# Tuning a minibinder against nucleoside 2-deoxyribosyltransferase

The target, nucleoside 2-deoxyribosyltransferase from an Actinomycetes bacterium: MAERDEVARARALFHSSYCRRMSRVYLAGPPYAEEYRRRADALVRELGWEPVDPMRRDFRAQTEGHEAEIVDGDLAEIDSCDAVLAAFASPDEGTAMEAWYAHSLGKRVVAYTGGTPPHPWTVYVSDAVHADLERAVRALARR

The starting design, a 63-residue minibinder: QIFELFLETMRLLAEAKKAGMSPQSRDILEEAAANSARDPEAMRRIIAFLRRRIRRLRRRARQ

Structure prediction before any mutation:
Amino acid sequence: MAERDEVARARALFHSSYCRRMSRVYLAGPPYAEEYRRRADALVRELGWEPVDPMRRDFRAQTEGHEAEIVDGDLAEIDSCDAVLAAFASPDEGTAMEAWYAHSLGKRVVAYTGGTPPHPWTVYVSDAVHADLERAVRALARR
Amino acid sequence: QIFELFLETMRLLAEAKKAGMSPQSRDILEEAAANSARDPEAMRRIIAFLRRRIRRLRRRARQ
Repeated sequence: MAERDEVARARALFHSSYCRRMSRVYLAGPPYAEEYRRRADALVRELGWEPVDPMRRDFRAQTEGHEAEIVDGDLAEIDSCDAVLAAFASPDEGTAMEAWYAHSLGKRVVAYTGGTPPHPWTVYVSDAVHADLERAVRALARR
Repeated sequence: QIFELFLETMRLLAEAKKAGMSPQSRDILEEAAANSARDPEAMRRIIAFLRRRIRRLRRRARQ
């Protein structure tokens, strides 16, 4: 009985998600770059893509002792996305590691620099590098 | 078969709960797997994360 209910729930969830056809982009960037995340979210939605913002979840009170679970969740979200938009306007280890992870999987990576000269690693992992955020977002769908 | 991978993910999430994985982490992984319904490679990577995390949670419980 319970196993059949679990399978039915799984099938309904799987079917619903399978029928959805929106492209998804993970918003990598410094955790509290709130203006970047707000602007990127809006621009990505205008593009017709779904923004996936890891900071929409609040782990602040739960970070200590949960670092591996947080990182595993972030990597799994990247796995579920078609691309990564990475903000490199200021240094952030997490952003760099997430961009590398996506690059290593062959996913599209677009870097937003905000005018900061890009580190060689930023150039290496990115399919496109733009100083302007709107141009970076538009590059998600382009060659 | 990608639905078979999704069923395995859901089974592993039940095991993760028994092993003490937080509800928030389980919800994140479930959502990511659901959003990978068209990508078996992504689903396999999520399964790998779950298996590794469950093993570490069980090892930590034994100390």

The site has two main surfaces. One is a largely hydrophobic helix face formed by target Val7, Ala10, Leu13 and Phe14, where the binder's first helix rests. On the other, target Leu75 and Ala76 lie among the acidic Glu69, Asp72, Glu77 and Asp79, facing the binder's second and third helices.

Every structure and binding outcome here is computed, and none has been measured. Each trial mutates the current lead, the best binder so far, beginning with the starting design.

## 1. Ala34→Val

Would Ala34→Val be expected to raise or lower binding?

Result: Lower it, most likely, so the starting design stays.

In helix 2, valine keeps alanine's packing on target Leu13 and its backbone hydrogen bond to target Ser17. Binder Glu30, however, loses contact with that leucine. Valine's branched side chain may sit less comfortably in the helix.

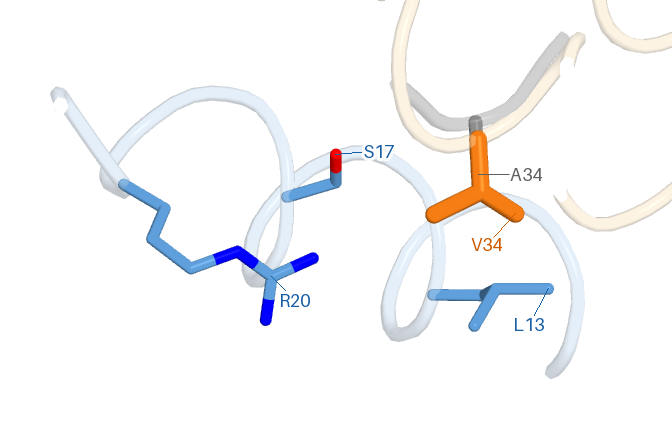
Ala34→Val near target Leu13, Ser17 and Arg20, with the old side chain gray, the new one orange and target residues blue. Only one of the repeated predictions is pictured each time, with dashes for its possible hydrogen bonds; a bond that most other predictions lack is treated as absent in the text.

## 2. Ala32→Ser, Arg38→His and Phe49→Tyr

Are Ala32→Ser, Arg38→His and Phe49→Tyr together a help, a hindrance or neither?

Result: A predicted help, and all three are carried forward.

In helix 3, Tyr49 keeps the ring packing on target Leu75 and Ala76, reaches target Asp72, and adds hydrogen bonds to target Asp79 and Tyr101. In a loop, His38 gives up a hydrogen bond to the backbone of target Tyr18 but removes a positive charge beside target Arg21. Ser32 still rests on target Ala76. Added hydrogen bonds and reduced repulsion could both contribute, but no mutation can be credited alone.

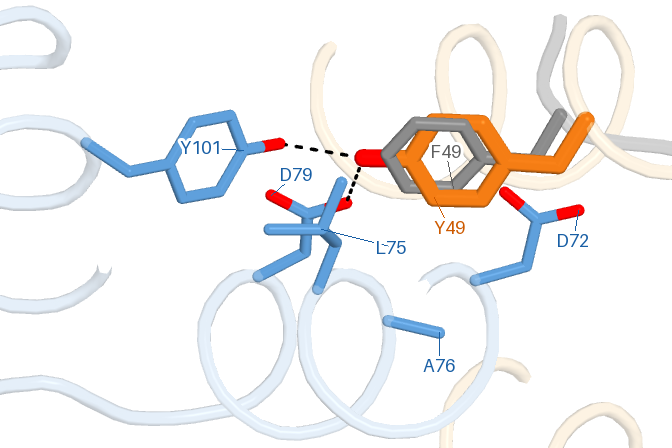
Phe49→Tyr with target Asp72, Leu75, Ala76, Asp79 and Tyr101.

## 3. Phe6→Ile

Is Phe6→Ile a gain, a loss or neutral for binding?

Result: A large predicted loss, so Phe6 stays.

Both side chains reach from helix 1 to target Ala10, Leu13 and Phe14, though binder Ala37 now loses touch with that phenylalanine. A flat aromatic ring may fit this hydrophobic patch better than a branched chain does.

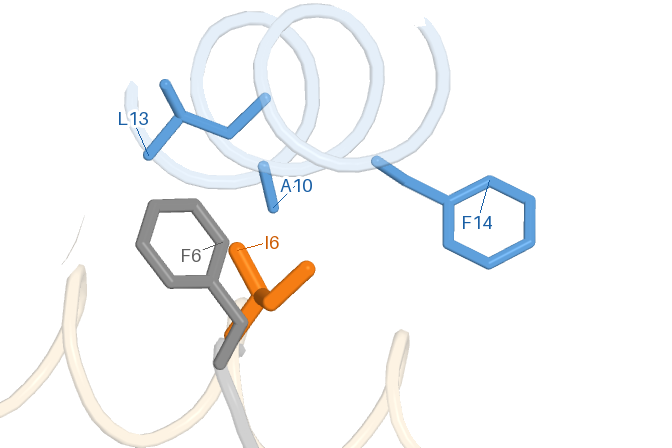
Phe6→Ile with target Ala10, Leu13 and Phe14.

## 4. Arg53→Tyr

Relative to the current lead, should Arg53→Tyr raise or lower binding?

Result: It is expected to lower it, and is dropped.

In helix 3, Arg53 touches target Ala68 and forms a salt bridge with target Asp72. Tyrosine instead packs against target Glu69 and Asp72 and hydrogen-bonds to the glutamate's backbone. Positive charge seems to suit this acidic spot better, even though the binder's Arg56 picks up a bridge to the aspartate.

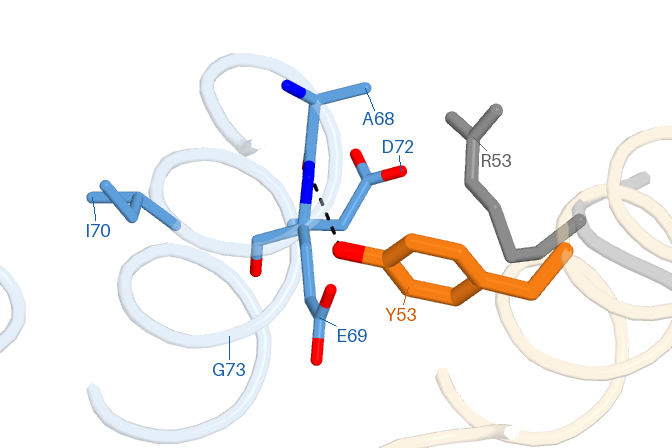
Arg53→Tyr near target Ala68, Glu69 and Asp72.

## 5. Ile46→Ala, Arg52→His and Arg53→Lys

What is the verdict on Ile46→Ala, Arg52→His and Arg53→Lys: help, hindrance or neither?

Result: A major hindrance to predicted binding, and none is kept.

All three helix 3 positions lose steady contact. Ile46 no longer covers target Ala76, and the arginines' salt bridges to target Asp72 vanish, although lysine retains the charge. The trial cannot separate their shares of the damage.

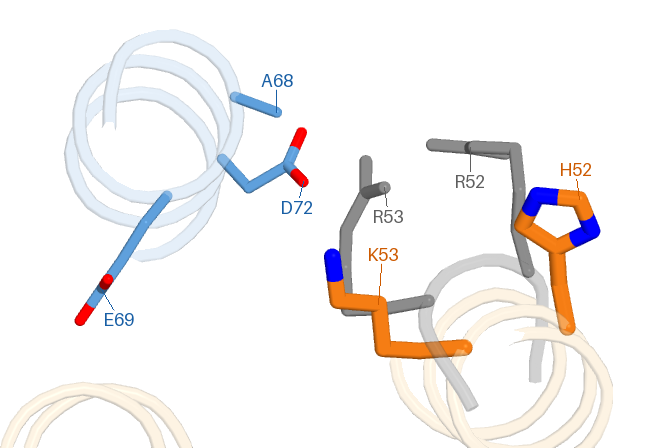
Arg53→Lys and Arg52→His with target Ala68, Glu69 and Asp72.

## 6. Ser25→Asn, Ser32→Lys and Arg53→Ile

Do Ser25→Asn, Ser32→Lys and Arg53→Ile add up to a gain, a loss or no change?

Result: A large computed loss, so the current lead stands.

The variant cannot be placed reliably on the target, leaving its contacts unknown. In the lead, Ser25 hydrogen-bonds to target Glu69, Ser32 lies against target Ala76, and Arg53 pairs with target Asp72. Isoleucine cannot form that salt bridge, and lysine may be too long for the serine's space.

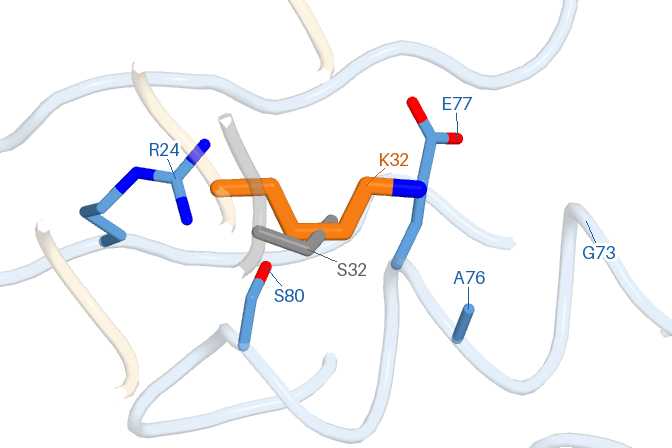
Ser32→Lys with target Gly73, Ala76, Glu77 and Ser80.

## 7. Met21→Arg

Would Met21→Arg be expected to strengthen or weaken binding?

Result: Weaken it greatly, most likely, so Met21 stays.

This loop methionine only grazes target Glu69, and arginine finds no lasting partner. Elsewhere, binder Asn35 loses its backbone hydrogen bond to target Arg21. The contacts do not explain so large an effect.

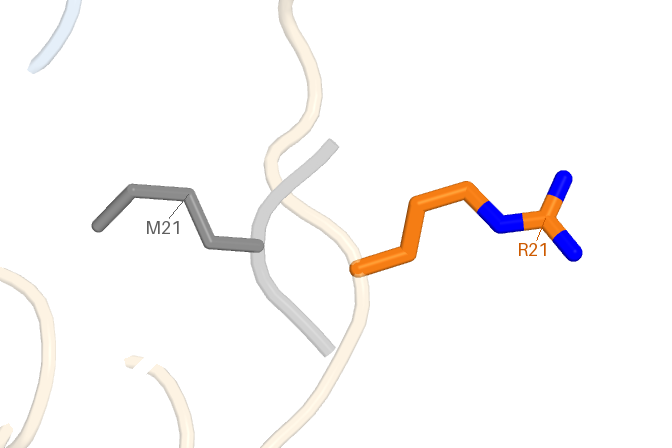
Met21→Arg, with the old binder laid onto the new pose and no target residue close enough to draw.

## 8. Leu29→Tyr

Does Leu29→Tyr help binding, hinder it or do neither?

Result: It is predicted to help, and the variant becomes the current lead.

Leu29, in helix 2, only brushes target Asp72 and Ala76, whereas tyrosine packs against that alanine. The larger ring plausibly fills room left by the alanine's small side chain.

Elsewhere, binder Ser32 gains a hydrogen bond to the backbone of target Ala76, and binder Arg11 gains a salt bridge to target Glu3. Some contacts go, including the hydrogen bond from binder Tyr49 to target Asp79.

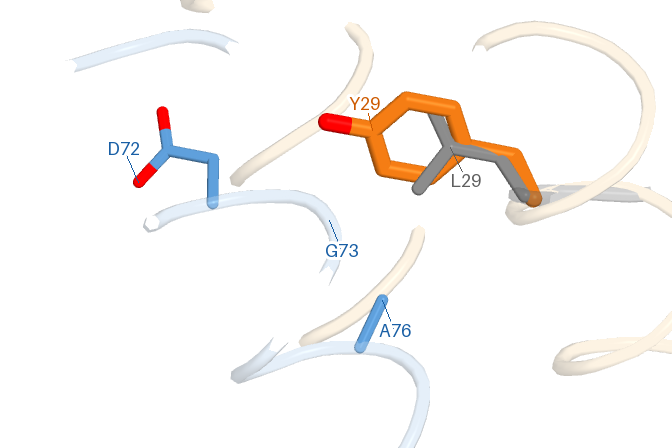
Leu29→Tyr with target Asp72, Gly73 and Ala76.

## 9. Arg11→Tyr, Asn35→Glu and Arg45→Ile

Which label fits Arg11→Tyr, Asn35→Glu and Arg45→Ile: gain, loss or neutral?

Result: A large predicted loss, and all three are discarded.

No trustworthy bound arrangement emerges. In the lead, binder Arg11 pairs with target Glu3 and Glu6, Asn35 hydrogen-bonds to target Arg21 and Arg24, and Arg45 pairs with target Asp79. Removing positive charges while adding a negative one probably suits these acidic surfaces poorly.

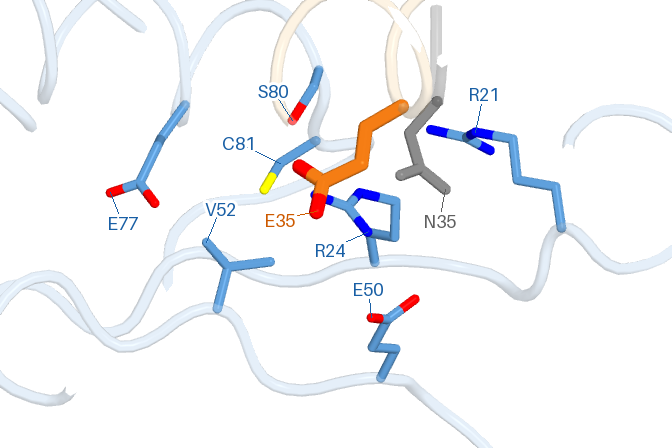
Asn35→Glu, laid onto the earlier design's pose, near target Arg21, Arg24, Glu50 and Glu77.

## 10. Ala42→Arg

Compared with the current lead, should Ala42→Arg raise or lower binding?

Result: It is expected to lower it sharply, so Ala42 stays.

This helix 3 alanine rests on target Asp79. Arginine keeps that contact, hydrogen-bonds to the backbone of target Ser80 and bridges to target Asp82. But it also approaches the positive target Lys107, and binder Ser32 comes away from target Ala76. Bulk and repulsion may outweigh the new bonds.

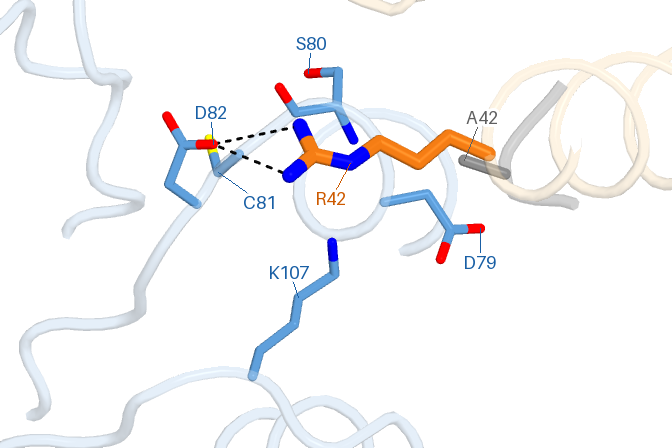
Ala42→Arg with target Asp79, Ser80, Asp82 and Lys107.

## 11. Tyr29→Trp, Ala37→Val and Arg45→His

Are Tyr29→Trp, Ala37→Val and Arg45→His a help, a hindrance or neither?

Result: A major predicted hindrance, and none is carried forward.

Trp29 extends its packing to target Gly73 and Glu77, and Val37 to target Ser17. His45 trades the salt bridge with target Asp79 for a hydrogen bond and no longer reaches target Leu105. The binder shifts, and its Ser25 loses the hydrogen bond to target Glu69. Added bulk, lost charge or both could be responsible.

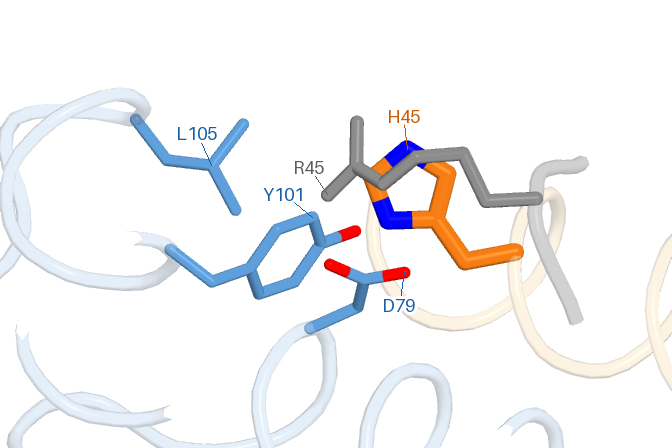
Arg45→His with target Asp79, Tyr101 and Leu105.

## 12. Phe6→Gln

Does Phe6→Gln count as a gain, a loss or neutral?

Result: A large loss in modelled binding, so the lead is unchanged.

Glutamine keeps contact with target Phe14 but loses target Ala10 and Leu13. Neighbouring binder Phe3 also loses part of its packing. A polar amide is probably a poor match for this oily patch.

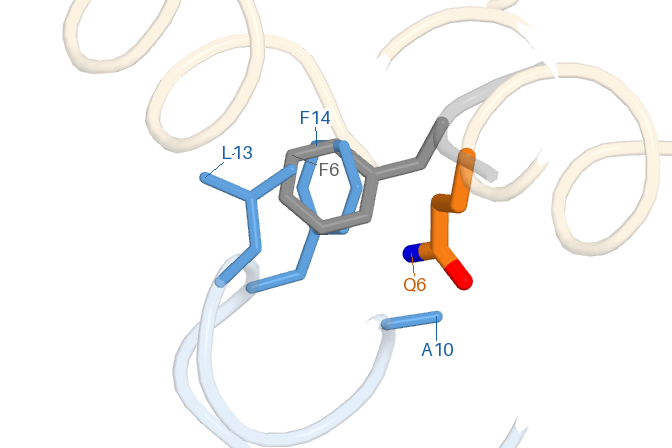
Phe6→Gln with target Ala10, Leu13 and Phe14.

## 13. Phe6→Val

Would Phe6→Val be expected to raise or lower binding?

Result: Lower it, most likely, so Phe6 is retained.

Valine still touches target Ala10, Leu13 and Phe14, but binder Phe3 loses contact with that phenylalanine. Again the aromatic ring appears to fit best. The contacts leave unexplained why valine costs less than the larger isoleucine did in an earlier lead.

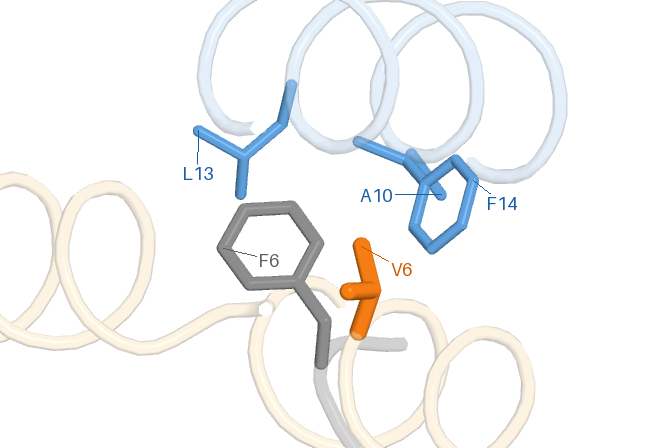
Phe6→Val with target Ala10, Leu13 and Phe14.

## 14. Tyr49→Arg

What is the verdict on Tyr49→Arg: help, hindrance or neither?

Result: Neither, really. Predicted binding is about the same, and Tyr49 stays.

Arginine preserves the packing on target Asp72, Leu75 and Ala76 and the hydrogen bond to target Tyr101. It adds salt bridges to target Asp72 and Asp79. Its long chain seems to stand in for the ring, while the cost of stripping water from charged groups may cancel the bridges' benefit.

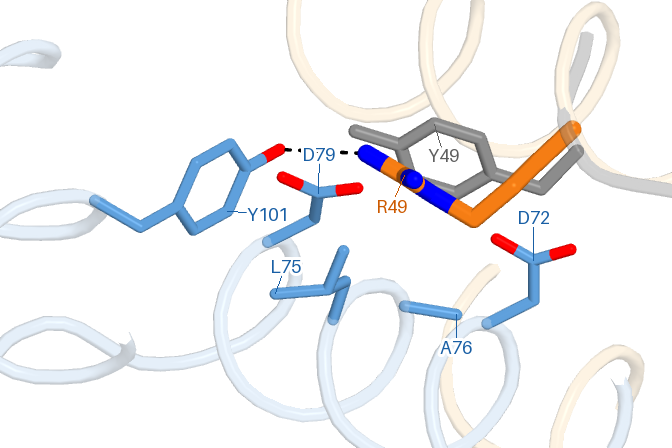
Tyr49→Arg with target Asp72, Leu75, Ala76, Asp79 and Tyr101.

## 15. Arg45→Ile

On its own, is Arg45→Ile a gain, a loss or neutral?

Result: A large predicted loss, so Arg45 stays.

From helix 3, isoleucine still touches target Asp79 but loses the salt bridge to it and the packing on target Leu105. Arginine's reach and charge appear worth its closeness to target Lys107. Their absence may also have contributed in trials 9 and 11.

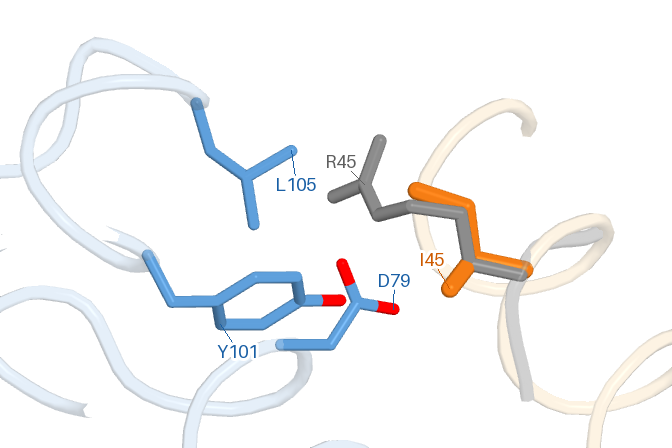
Arg45→Ile with target Asp79, Tyr101 and Leu105.

## 16. Asp27→Arg, Ile28→Thr and Glu30→Leu

Should Asp27→Arg, Ile28→Thr and Glu30→Leu raise or lower binding?

Result: They are expected to lower it greatly, and are dropped.

In helix 2, position 27 has no steady partner before or after. Thr28 keeps isoleucine's contacts with target Arg57, Gly73 and Glu77, while position 30 moves from target Leu13 to Ala10. Binder Phe3 and Phe6 both lose some packing, suggesting that the combination unsettles helix 1.

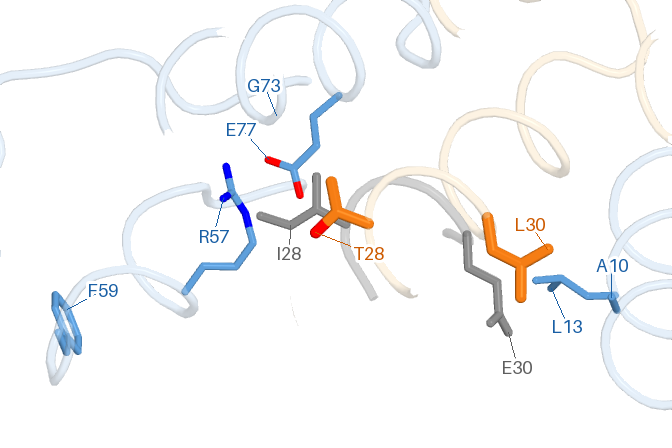
Ile28→Thr and Glu30→Leu with target Ala10, Leu13, Arg57, Gly73 and Glu77.

## 17. Phe6→Thr, Ala42→Ser and Met43→Glu

Do Phe6→Thr, Ala42→Ser and Met43→Glu help, hinder or do neither?

Result: They are predicted to hinder binding severely, and none is kept.

Thr6 touches target Phe14 but loses target Ala10 and Leu13. Ser42 adds a hydrogen bond to the backbone of target Asp79, and Glu43 lacks even methionine's faint contact with target Phe14. The lost packing echoes Phe6→Gln, though threonine cannot be blamed alone.

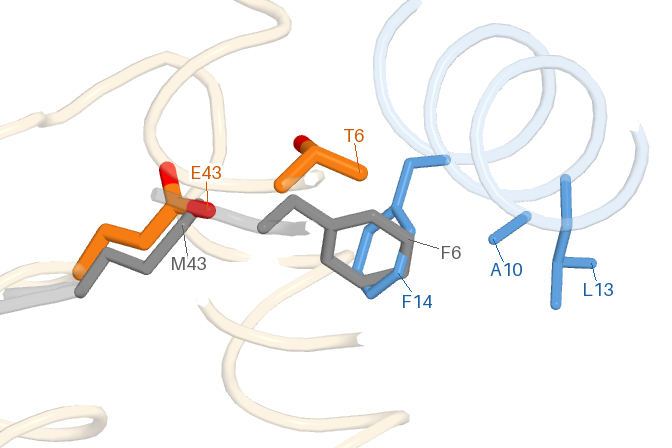
Phe6→Thr and Met43→Glu with target Ala10, Leu13 and Phe14.

## The best design and what the target wants

The best design comes from trial 8 and carries Leu29→Tyr, Ala32→Ser, Arg38→His and Phe49→Tyr. It is predicted to bind far better than the starting design, with a confidently modelled interface.

Its sequence: QIFELFLETMRLLAEAKKAGMSPQSRDIYEESAANSAHDPEAMRRIIAYLRRRIRRLRRRARQ

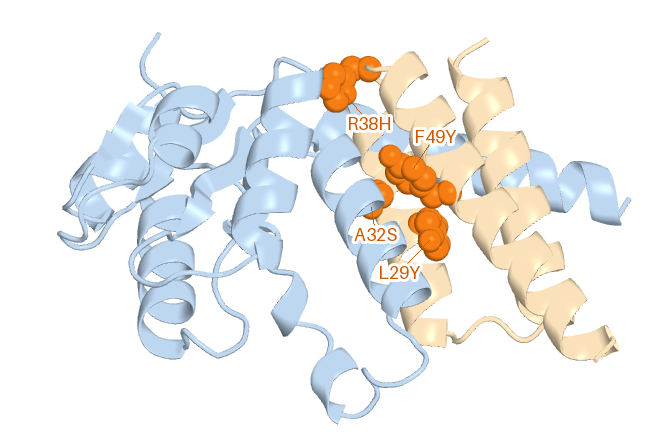
The final complex, with the target pale blue, the binder pale orange and side chains that differ from the start as orange spheres.

On the hydrophobic face around target Ala10, Leu13 and Phe14, the predictions favor an aromatic ring at binder position 6, alongside binder Phe3. Over target Ala76, they favor tyrosine over leucine at binder position 29. The binder's small Ser32 and hydrophobic Ile46 complete that packing, though neither is tested alone.

Along the acidic helix, the predictions favor binder Arg45 facing target Asp79 and binder Arg53 facing target Asp72. Binder Arg52 shares that second partner, but its evidence comes only from a combined trial. At binder position 49, tyrosine and arginine do about equally well, each packing across target Leu75 and Ala76 while hydrogen-bonding to target Tyr101.

The changes to avoid in the binder, on these predictions, are branched or polar replacements for Phe6, valine at 34, arginine at 21 or 42, and removing the arginine at 45 or 53. They favor preserving the existing packing over adding salt bridges, since new bridges bring no net gain at position 49 and accompany a large loss at position 42.